Q: This site on a molluscan nuclear receptor domain-containing protein mixes greasy helix side chains with charged residues and exposed loop backbone. How can a nanobody cover the first while satisfying the rest?

The target is: MATDIVTAERPVNCKKSDAVCLVCGDRASGKHYGVLSCDGCRGFFKRSIRRNLDYVCKESGACVVDIARRNQCQACRFRKCLDMKMNKDGE

The starting nanobody is: QVQLVESGGGLVQAGDSLRLSCAASGRNIVFLEEGWFRQAPGKERERVASINLILDTTDYADSVKGRFTISRDNAKRTLYLQMNTLKPEDTAVYYCAARSLSLKRYWGQGTQVTVSS

In silico complex, binder last:
């Protein structure tokens, strides 16, 4: 690693425990693909844009995407990623 | 199967407005891109307007900028093209198109728009 250019002063502690994933409501780990999101939704978006496989909603396209149900419909989870403006260039 | 069906075309006079709709039906798959294309008699099909959802961008052909607006309603699985200040040069068959997450492209059958002078 390059040497630290900052003085020996202690960094400001920033609590992220209140940050919420805009896709599913889980605890966000930071901004990923331009959107505050959890590691689960980050990984899901990453895999989705790489696999070249269609997701199909077997319901009406309005499945609830929350912590408990985010894995029940990949199509609705990915649509919500896009609706929240997750994008390839925001990494 | 995935089907795209256009509607809203017709015969209008120059200066009029039309709104085209494209309803998606069948398998409810995710689209990454959606757009409108048109083909006038004796000419090649050209892109009119498109939305790239993965890049969050919208693009228009120069000939329609400021007059046409593309929009989506995800709940209805419908794509729209609002066409204002129509000109005889806009006369064409208009096609809805989408590209899915698997990169497969889907086309509608087209709707005729005729603009009389």
């Amino acid at each position: 690693m390059a040497t630290d250019i900052v003085t020996a002063e202690r960094p400001v502690n920033c609590k992220k425990s209140d940050a919420v994933c805009l896709v599913c409501g889980d605890r966000a780990s930071g901004k990923h693909y331009g959107v505050l999101s959890c590691d689960g939704c980050r990984g899901f978006f990453k895999r989705s844009i790489r696999r070249n496989l269609d997701y199909v909603c077997k319901e009406s396209g309005a499945c609830v995407v929350d912590i408990a149900r985010r894995n029940q419909c990949q199509a609705c989870r990915f649509r919500k990623c896009l609706d929240m403006k997750m994008n390839k260039d925001g990494e | 199967q995935v089907q795209l069906v256009e509607s809203g075309g017709g015969l209008v006079q120059a200066g009029d407005s039309l709104r085209l709709s494209c309803a998606a039906s069948g398998r409810n798959i995710v689209f990454l891109e959606e757009g409108w294309f048109r083909q006038a008699p004796g000419k090649e099909r050209e892109r009119v307007a498109s939305i790239n959802l993965i890049l969050d961008t919208t693009d228009y052909a120069d000939s329609v900028k400021g007059r046409f607006t593309i929009s989506r309603d995800n709940a209805k699985r419908t794509l729209y093209l609002q066409m204002n200040t129509l000109k005889p040069e806009d006369t064409a068959v208009y096609y809805c198109a989408a590209r899915s997450l698997s990169l497969k492209r889907y086309w509608g059958q087209g709707t005729q728009v005729t603009v009389s002078s």

A: Every structure and binding outcome here is computed, and none is measured. Numbering runs sequentially along each chain, without an antibody scheme. Each mutant carries substitutions in the reference, the best nanobody so far.

Q: Take R27G with D56E. In CDR1, R27 rests against target V56, and in CDR2, D56 forms a salt bridge with target K85.

A: Predicted affinity is far lower, and no reliable pose emerges. Glycine may loosen CDR1, or the longer glutamate may misplace the charge.

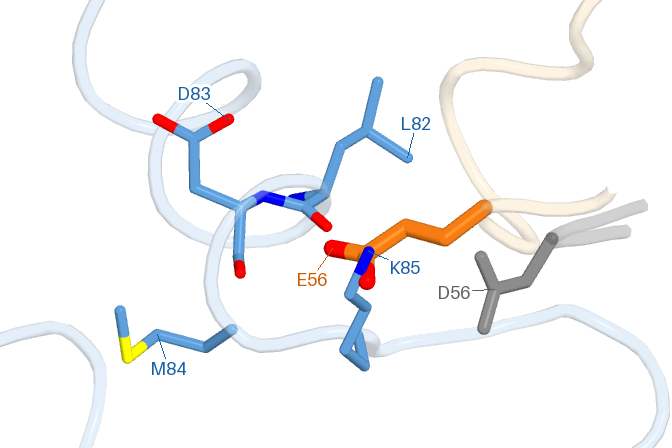
D56E is overlaid on the reference pose near target D83 and K85, with the old side chain gray, the new orange and target residues blue. Only one of the repeated predictions is pictured each time, with dashes for its possible hydrogen bonds; the text goes by what most predictions agree on, which may be fewer bonds.

Q: What about S100H with L101I in CDR3? Both original residues hydrogen-bond to target D54, L101 through its backbone, and L101 also touches target L53, Y55 and F78.

A: This mutant is much less likely to bind, by the model, and its placement is uncertain. Histidine's bulk or isoleucine's branching near the backbone could disturb those bonds.

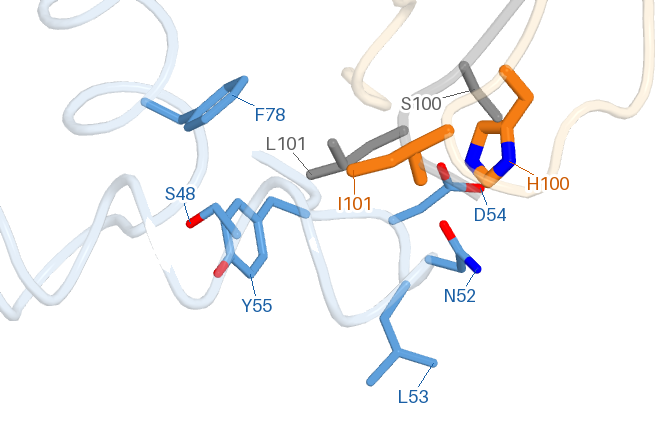
S100H and L101I are overlaid on the reference pose near target D54 and F78.

Q: And V30P with S102W? V30 touches target A75, F78 and R79 and pairs backbones with target Y55. S102 touches target L53 and hydrogen-bonds to target D54.

A: The predicted effect is strongly negative, with no dependable pose. Proline lacks a backbone NH and tryptophan lacks serine's small hydroxyl, so either might break hydrogen bonds.

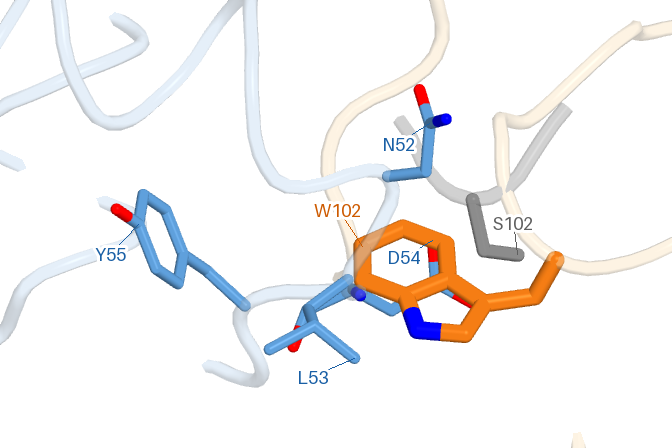
S102W is overlaid on the reference pose beside target L53 and D54.

Q: I29 lies against target V56, and its backbone bonds to target R79. What does I29D do?

A: It is expected to be a far weaker binder and finds no convincing pose. Burying a carboxylate against valine probably costs too much hydration.

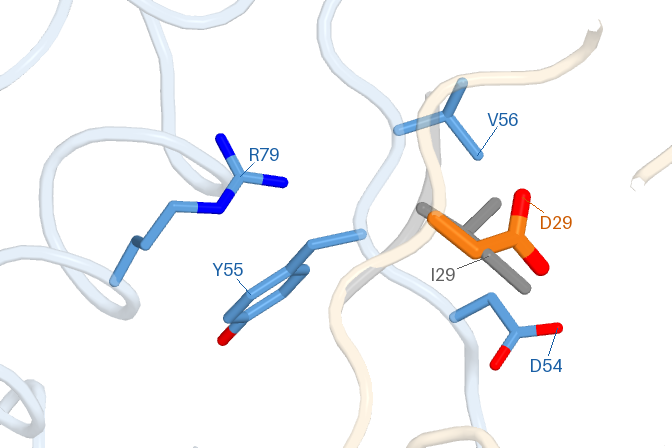
I29D is shown with target V56 and R79.

Q: How about V30I with S102R, changing the valine against target F78 and the serine bonded to target D54?

A: Predicted affinity is much lower, and the pose is unresolved. An extra methyl may overfill the space at 30, or arginine may fail to replace serine's short hydrogen bond.

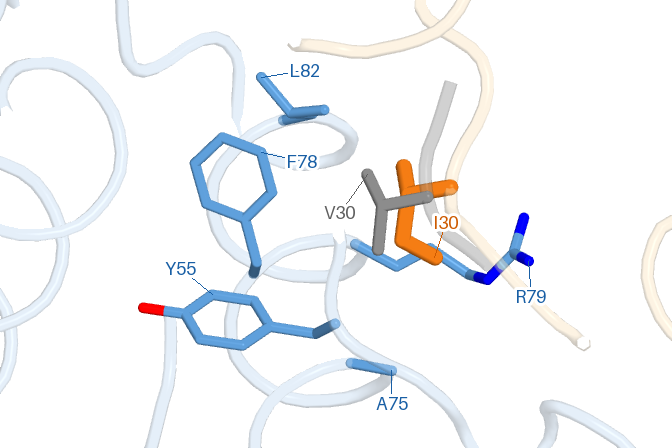
V30I is shown with target A75, F78 and R79.

Q: What of S100T with L101N? The serine bonds to target D54, and the leucine leans on target L53, Y55 and F78.

A: The predicted effect is about neutral, so the reference stays. T100 keeps its bond, and N101 bonds to the backbone of target S48 and L53. Contacts lost by binder I29, S102 and L103 may offset that gain.

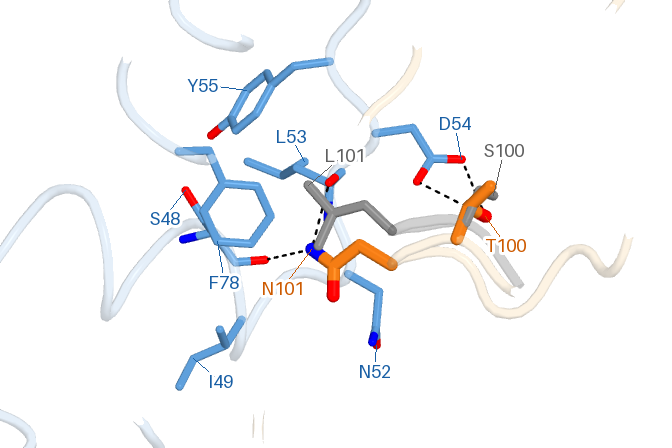
S100T and L101N are shown with target S48, L53 and D54.

Q: And L101N alone, replacing that same leucine?

A: Predicted affinity is higher, and this becomes the reference. N101 bonds to the backbone of target S48, R51 and L53 while still contacting target D54 and F78, and binder R72 gains a salt bridge to target D83. The amide probably satisfies backbone groups that leucine cannot. By comparison, S100T appears to cancel the benefit.

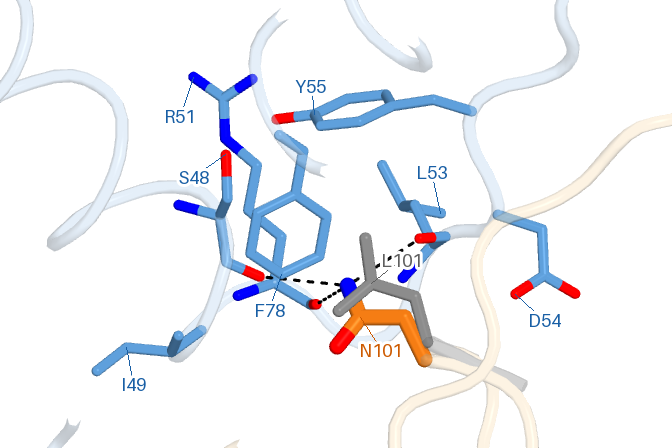
L101N is shown with target S48, R51 and L53.

Q: With N101 bonded to that backbone and S100 to target D54, what follows from S100T with N101D?

A: By the model, this mutant is far less likely to bind, and no pose is trustworthy. Aspartate's side chain cannot donate hydrogen bonds to carbonyls, a likely problem, though threonine may contribute.

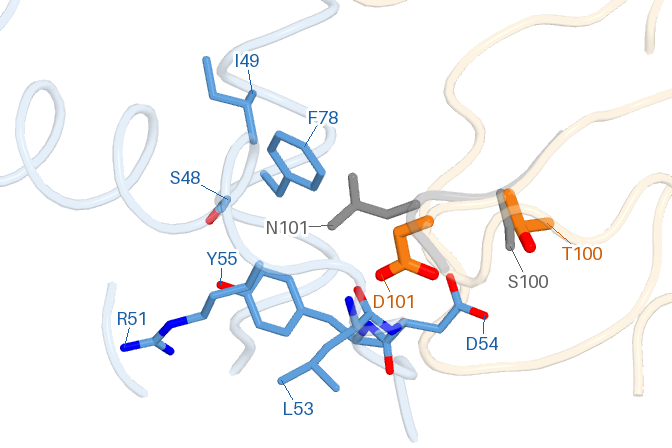
S100T and N101D are overlaid on the reference pose near target S48 and D54.

Q: What if N101W replaces the backbone-bonding amide with a large ring?

A: The predicted effect is strongly negative. W101 touches target I49 and F78 but loses the amide's bonds. Binder L32, L53 and I54 also lose contacts, suggesting that the ring displaces the neighboring loops.

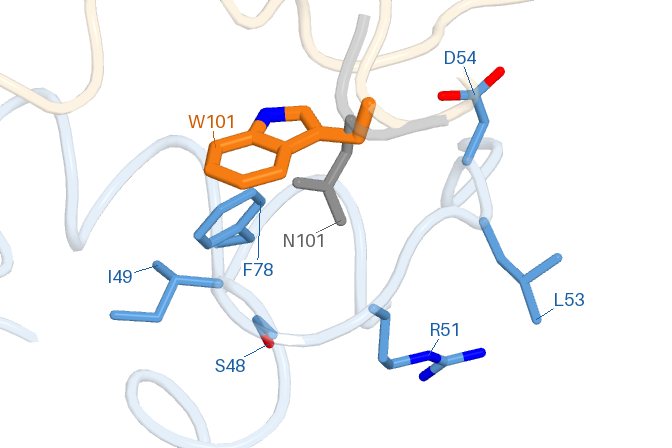
N101W is shown with target I49 and F78.

Q: And N101R, in place of the asparagine bonded to target S48, R51 and L53?

A: A much weaker binder is expected, although arginine reaches the same backbone. Binder R72 loses its salt bridge, and binder R77 approaches the like-charged target R79. Hydrogen bonding alone seems insufficient, and size or charge probably matters too.

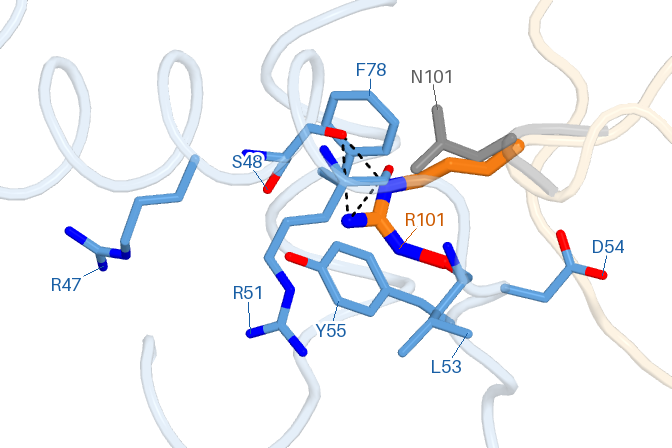
N101R is shown with target S48, R51 and L53.

Q: In CDR2, I54 touches target I49 and pairs backbones with target K88, while L55 only grazes target N87, K88 and D89. What about I54L with L55Y?

A: This mutant is more likely to bind, by the model, and becomes the reference. L54 keeps those contacts, and binder Y55 settles against target K88 and D89. Its broad ring plausibly covers that loop better, though neither substitution is isolated.

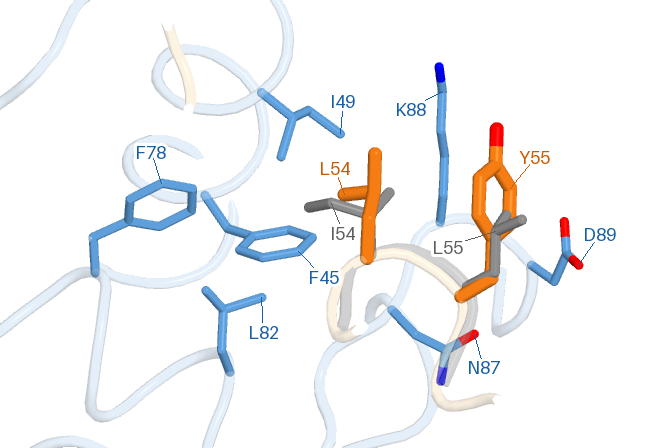
I54L and L55Y are shown with target I49, K88 and D89.

Q: Binder L53 rests on target L82. How does L53Y fare?

A: Predicted affinity is essentially unchanged, and the reference stands. Tyrosine touches the same leucine, so either side chain probably covers it adequately. Binder N101 adds contacts without evident benefit.

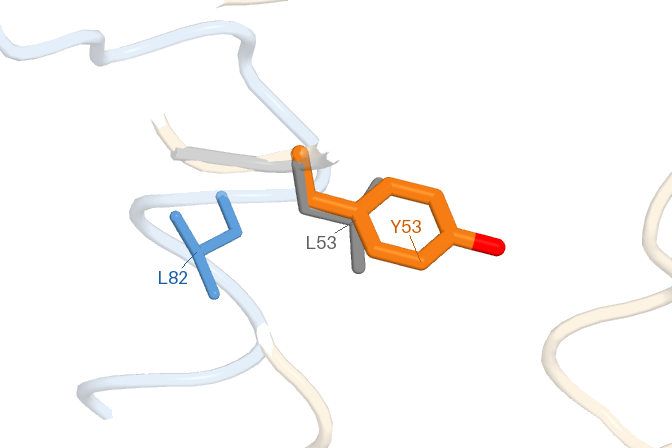
L53Y is shown with target L82.

Q: What about Y106T in CDR3, where tyrosine just brushes target D54?

A: Predicted affinity is far lower. T106 makes no lasting target contact, but the contacts do not explain so large a drop. Tyrosine may support the shape of CDR3.

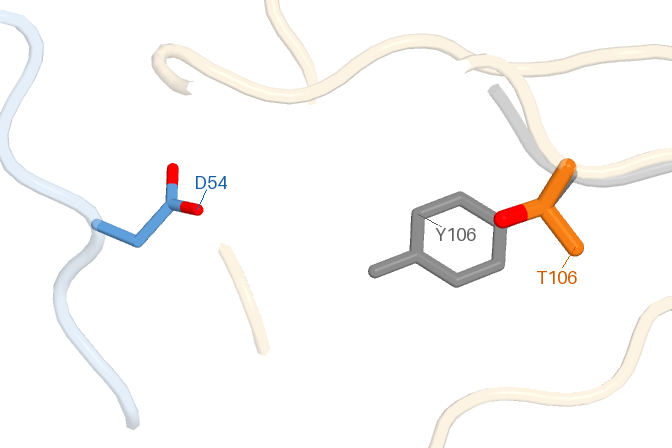
Y106T is shown with target D54.

Q: And N28V with L32V in CDR1? N28 pairs backbones with target C57 and hydrogen-bonds to target R79, while L32 touches target F78.

A: The predicted effect is positive, and both join the reference. V28 keeps the backbone pairing and touches target C57 and S60, though the bond to target R79 goes. V32 still meets target F78. Valine may favor an extended backbone, but the credit cannot be divided.

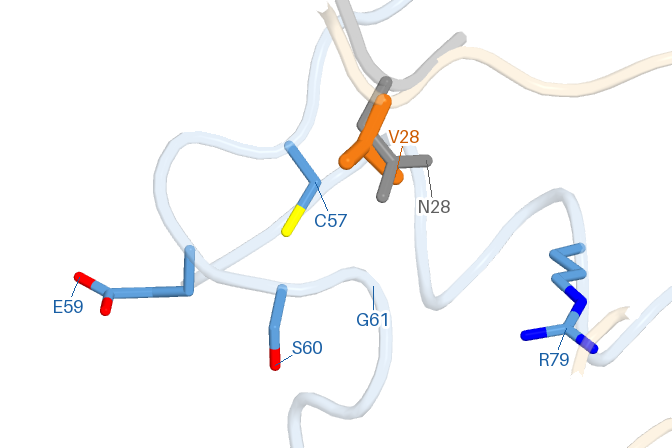
N28V is shown with target C57, S60 and R79.

Q: Binder L54 pairs backbones with target K88, and binder Y55 covers target K88 and D89. What do L54P and Y55W do together?

A: An equally strong binder is expected, roughly, so neither is kept. P54 touches target L82 and bonds through its backbone to target K85, while W55 lies on target K85 and N87. These contacts apparently compensate for the lost pairing.

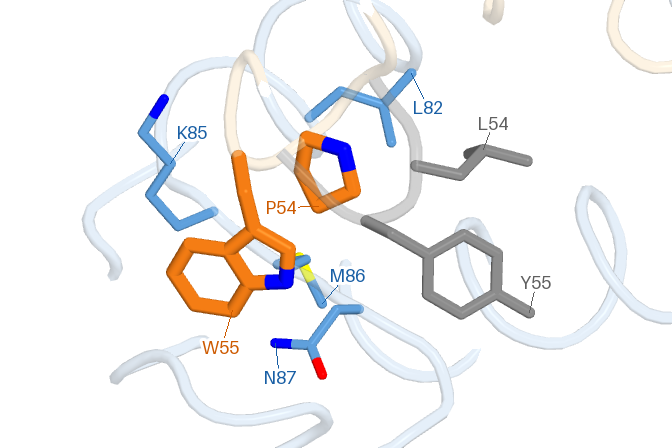
L54P and Y55W are shown near target L82, K85 and N87, with the old binder overlaid on the new pose.

Q: How about L54M with S100G, changing the leucine against target K88 and the serine bonded to target D54?

A: This mutant is less likely to bind, by the model. M54 keeps the backbone pairing and reaches target I49, but G100 hardly meets target D54, and binder R72 loses its salt bridge. The missing hydroxyl is a plausible cause, though methionine could share the blame.

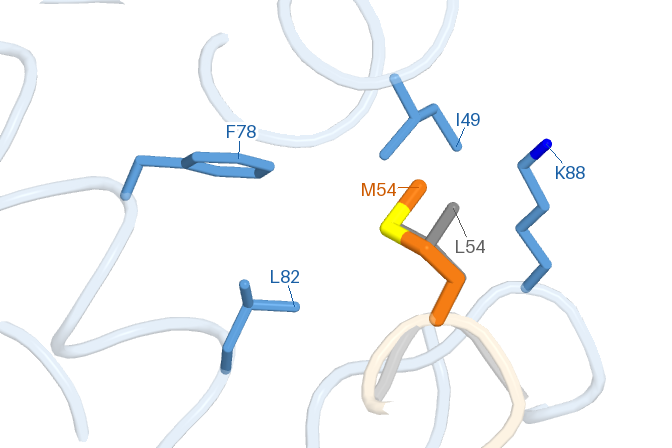
L54M is shown with target I49 and K88.

Q: And I29V with N101Y? I29 touches target V56, and the N101 side chain now bonds to the backbone of target S48 and L53.

A: The predicted effect is strongly negative. V29 touches target D54 instead, while Y101 bonds to the backbone of target I49 and contacts target R51. The ring may be too large for asparagine's niche, and leaving target V56 may also hurt.

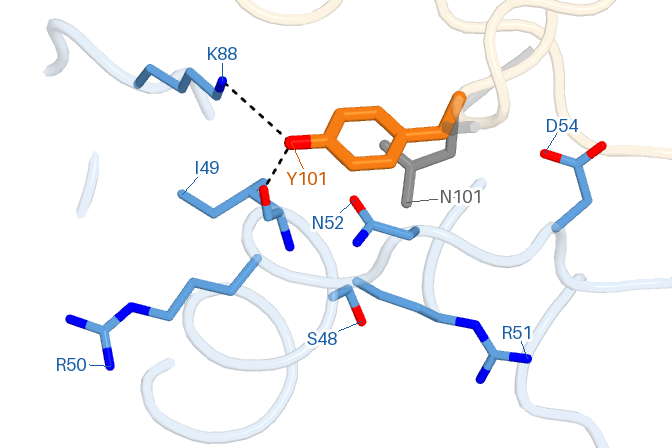
N101Y is shown with target S48, I49 and R51.

Q: What about Y55D with S102V? Binder Y55 lies on target K88 and D89, and S102 bonds to target D54 through both backbone and hydroxyl.

A: Predicted affinity is lower. D55 sits near the like-charged target D89. V102 touches target L53 and D54 but keeps only the backbone bond. Repulsion, the lost hydroxyl or both could be responsible.

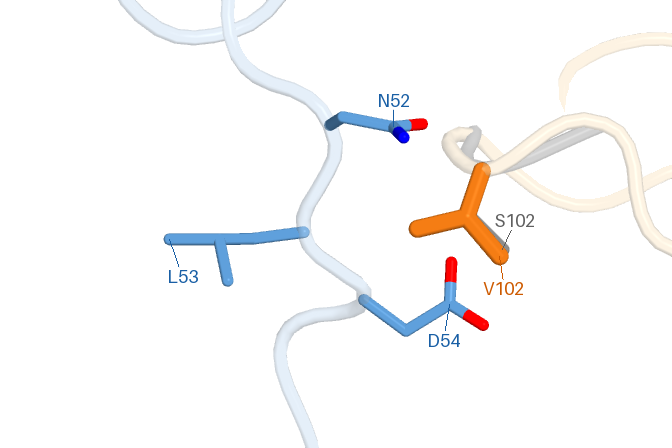
S102V is shown with target L53 and D54.

Q: Which design is best overall?

A: The reference carrying N28V, L32V, I54L, L55Y and L101N is expected to be a far stronger binder than the start, with a confidently predicted interface.

Its sequence is: QVQLVESGGGLVQAGDSLRLSCAASGRVIVFVEEGWFRQAPGKERERVASINLLYDTTDYADSVKGRFTISRDNAKRTLYLQMNTLKPEDTAVYYCAARSNSLKRYWGQGTQVTVSS

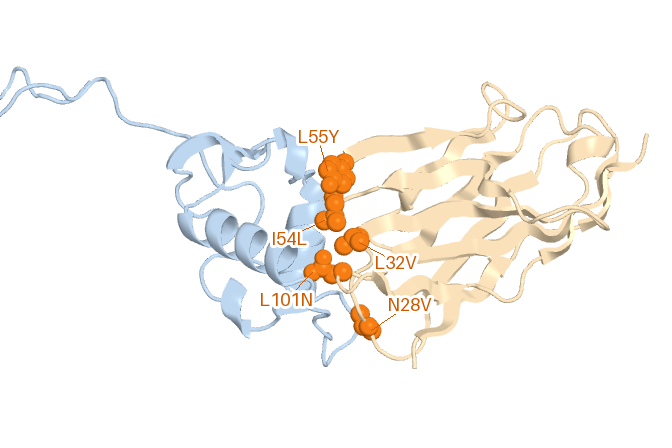
The final complex shows the target in pale blue and the binder in pale orange, with side chains that differ from the start as orange spheres.

Q: So what does this target want from a binder?

A: In CDR3, the predictions favor compact polar side chains: asparagine at 101 to bond to target backbone, flanked by serines at 100 and 102 for target D54. They also favor keeping Y106, despite its slight contact.

In CDR1, they favor aliphatic residues, with V28 pairing backbones with target C57, I29 on target V56, and V30 and V32 against target F78. CDR2 looks more tolerant, suiting leucine or tyrosine at 53, a nonpolar residue at 54 and an aromatic at 55. Binder D56 and R72 add salt bridges to target K85 and D83, respectively.

The predictions disfavor bulk or charge at 101 and aspartate at 29. Less certainly, since those substitutions come in pairs, they also argue against aspartate at 55, replacing V30, or removing the hydroxyls at 100 and 102.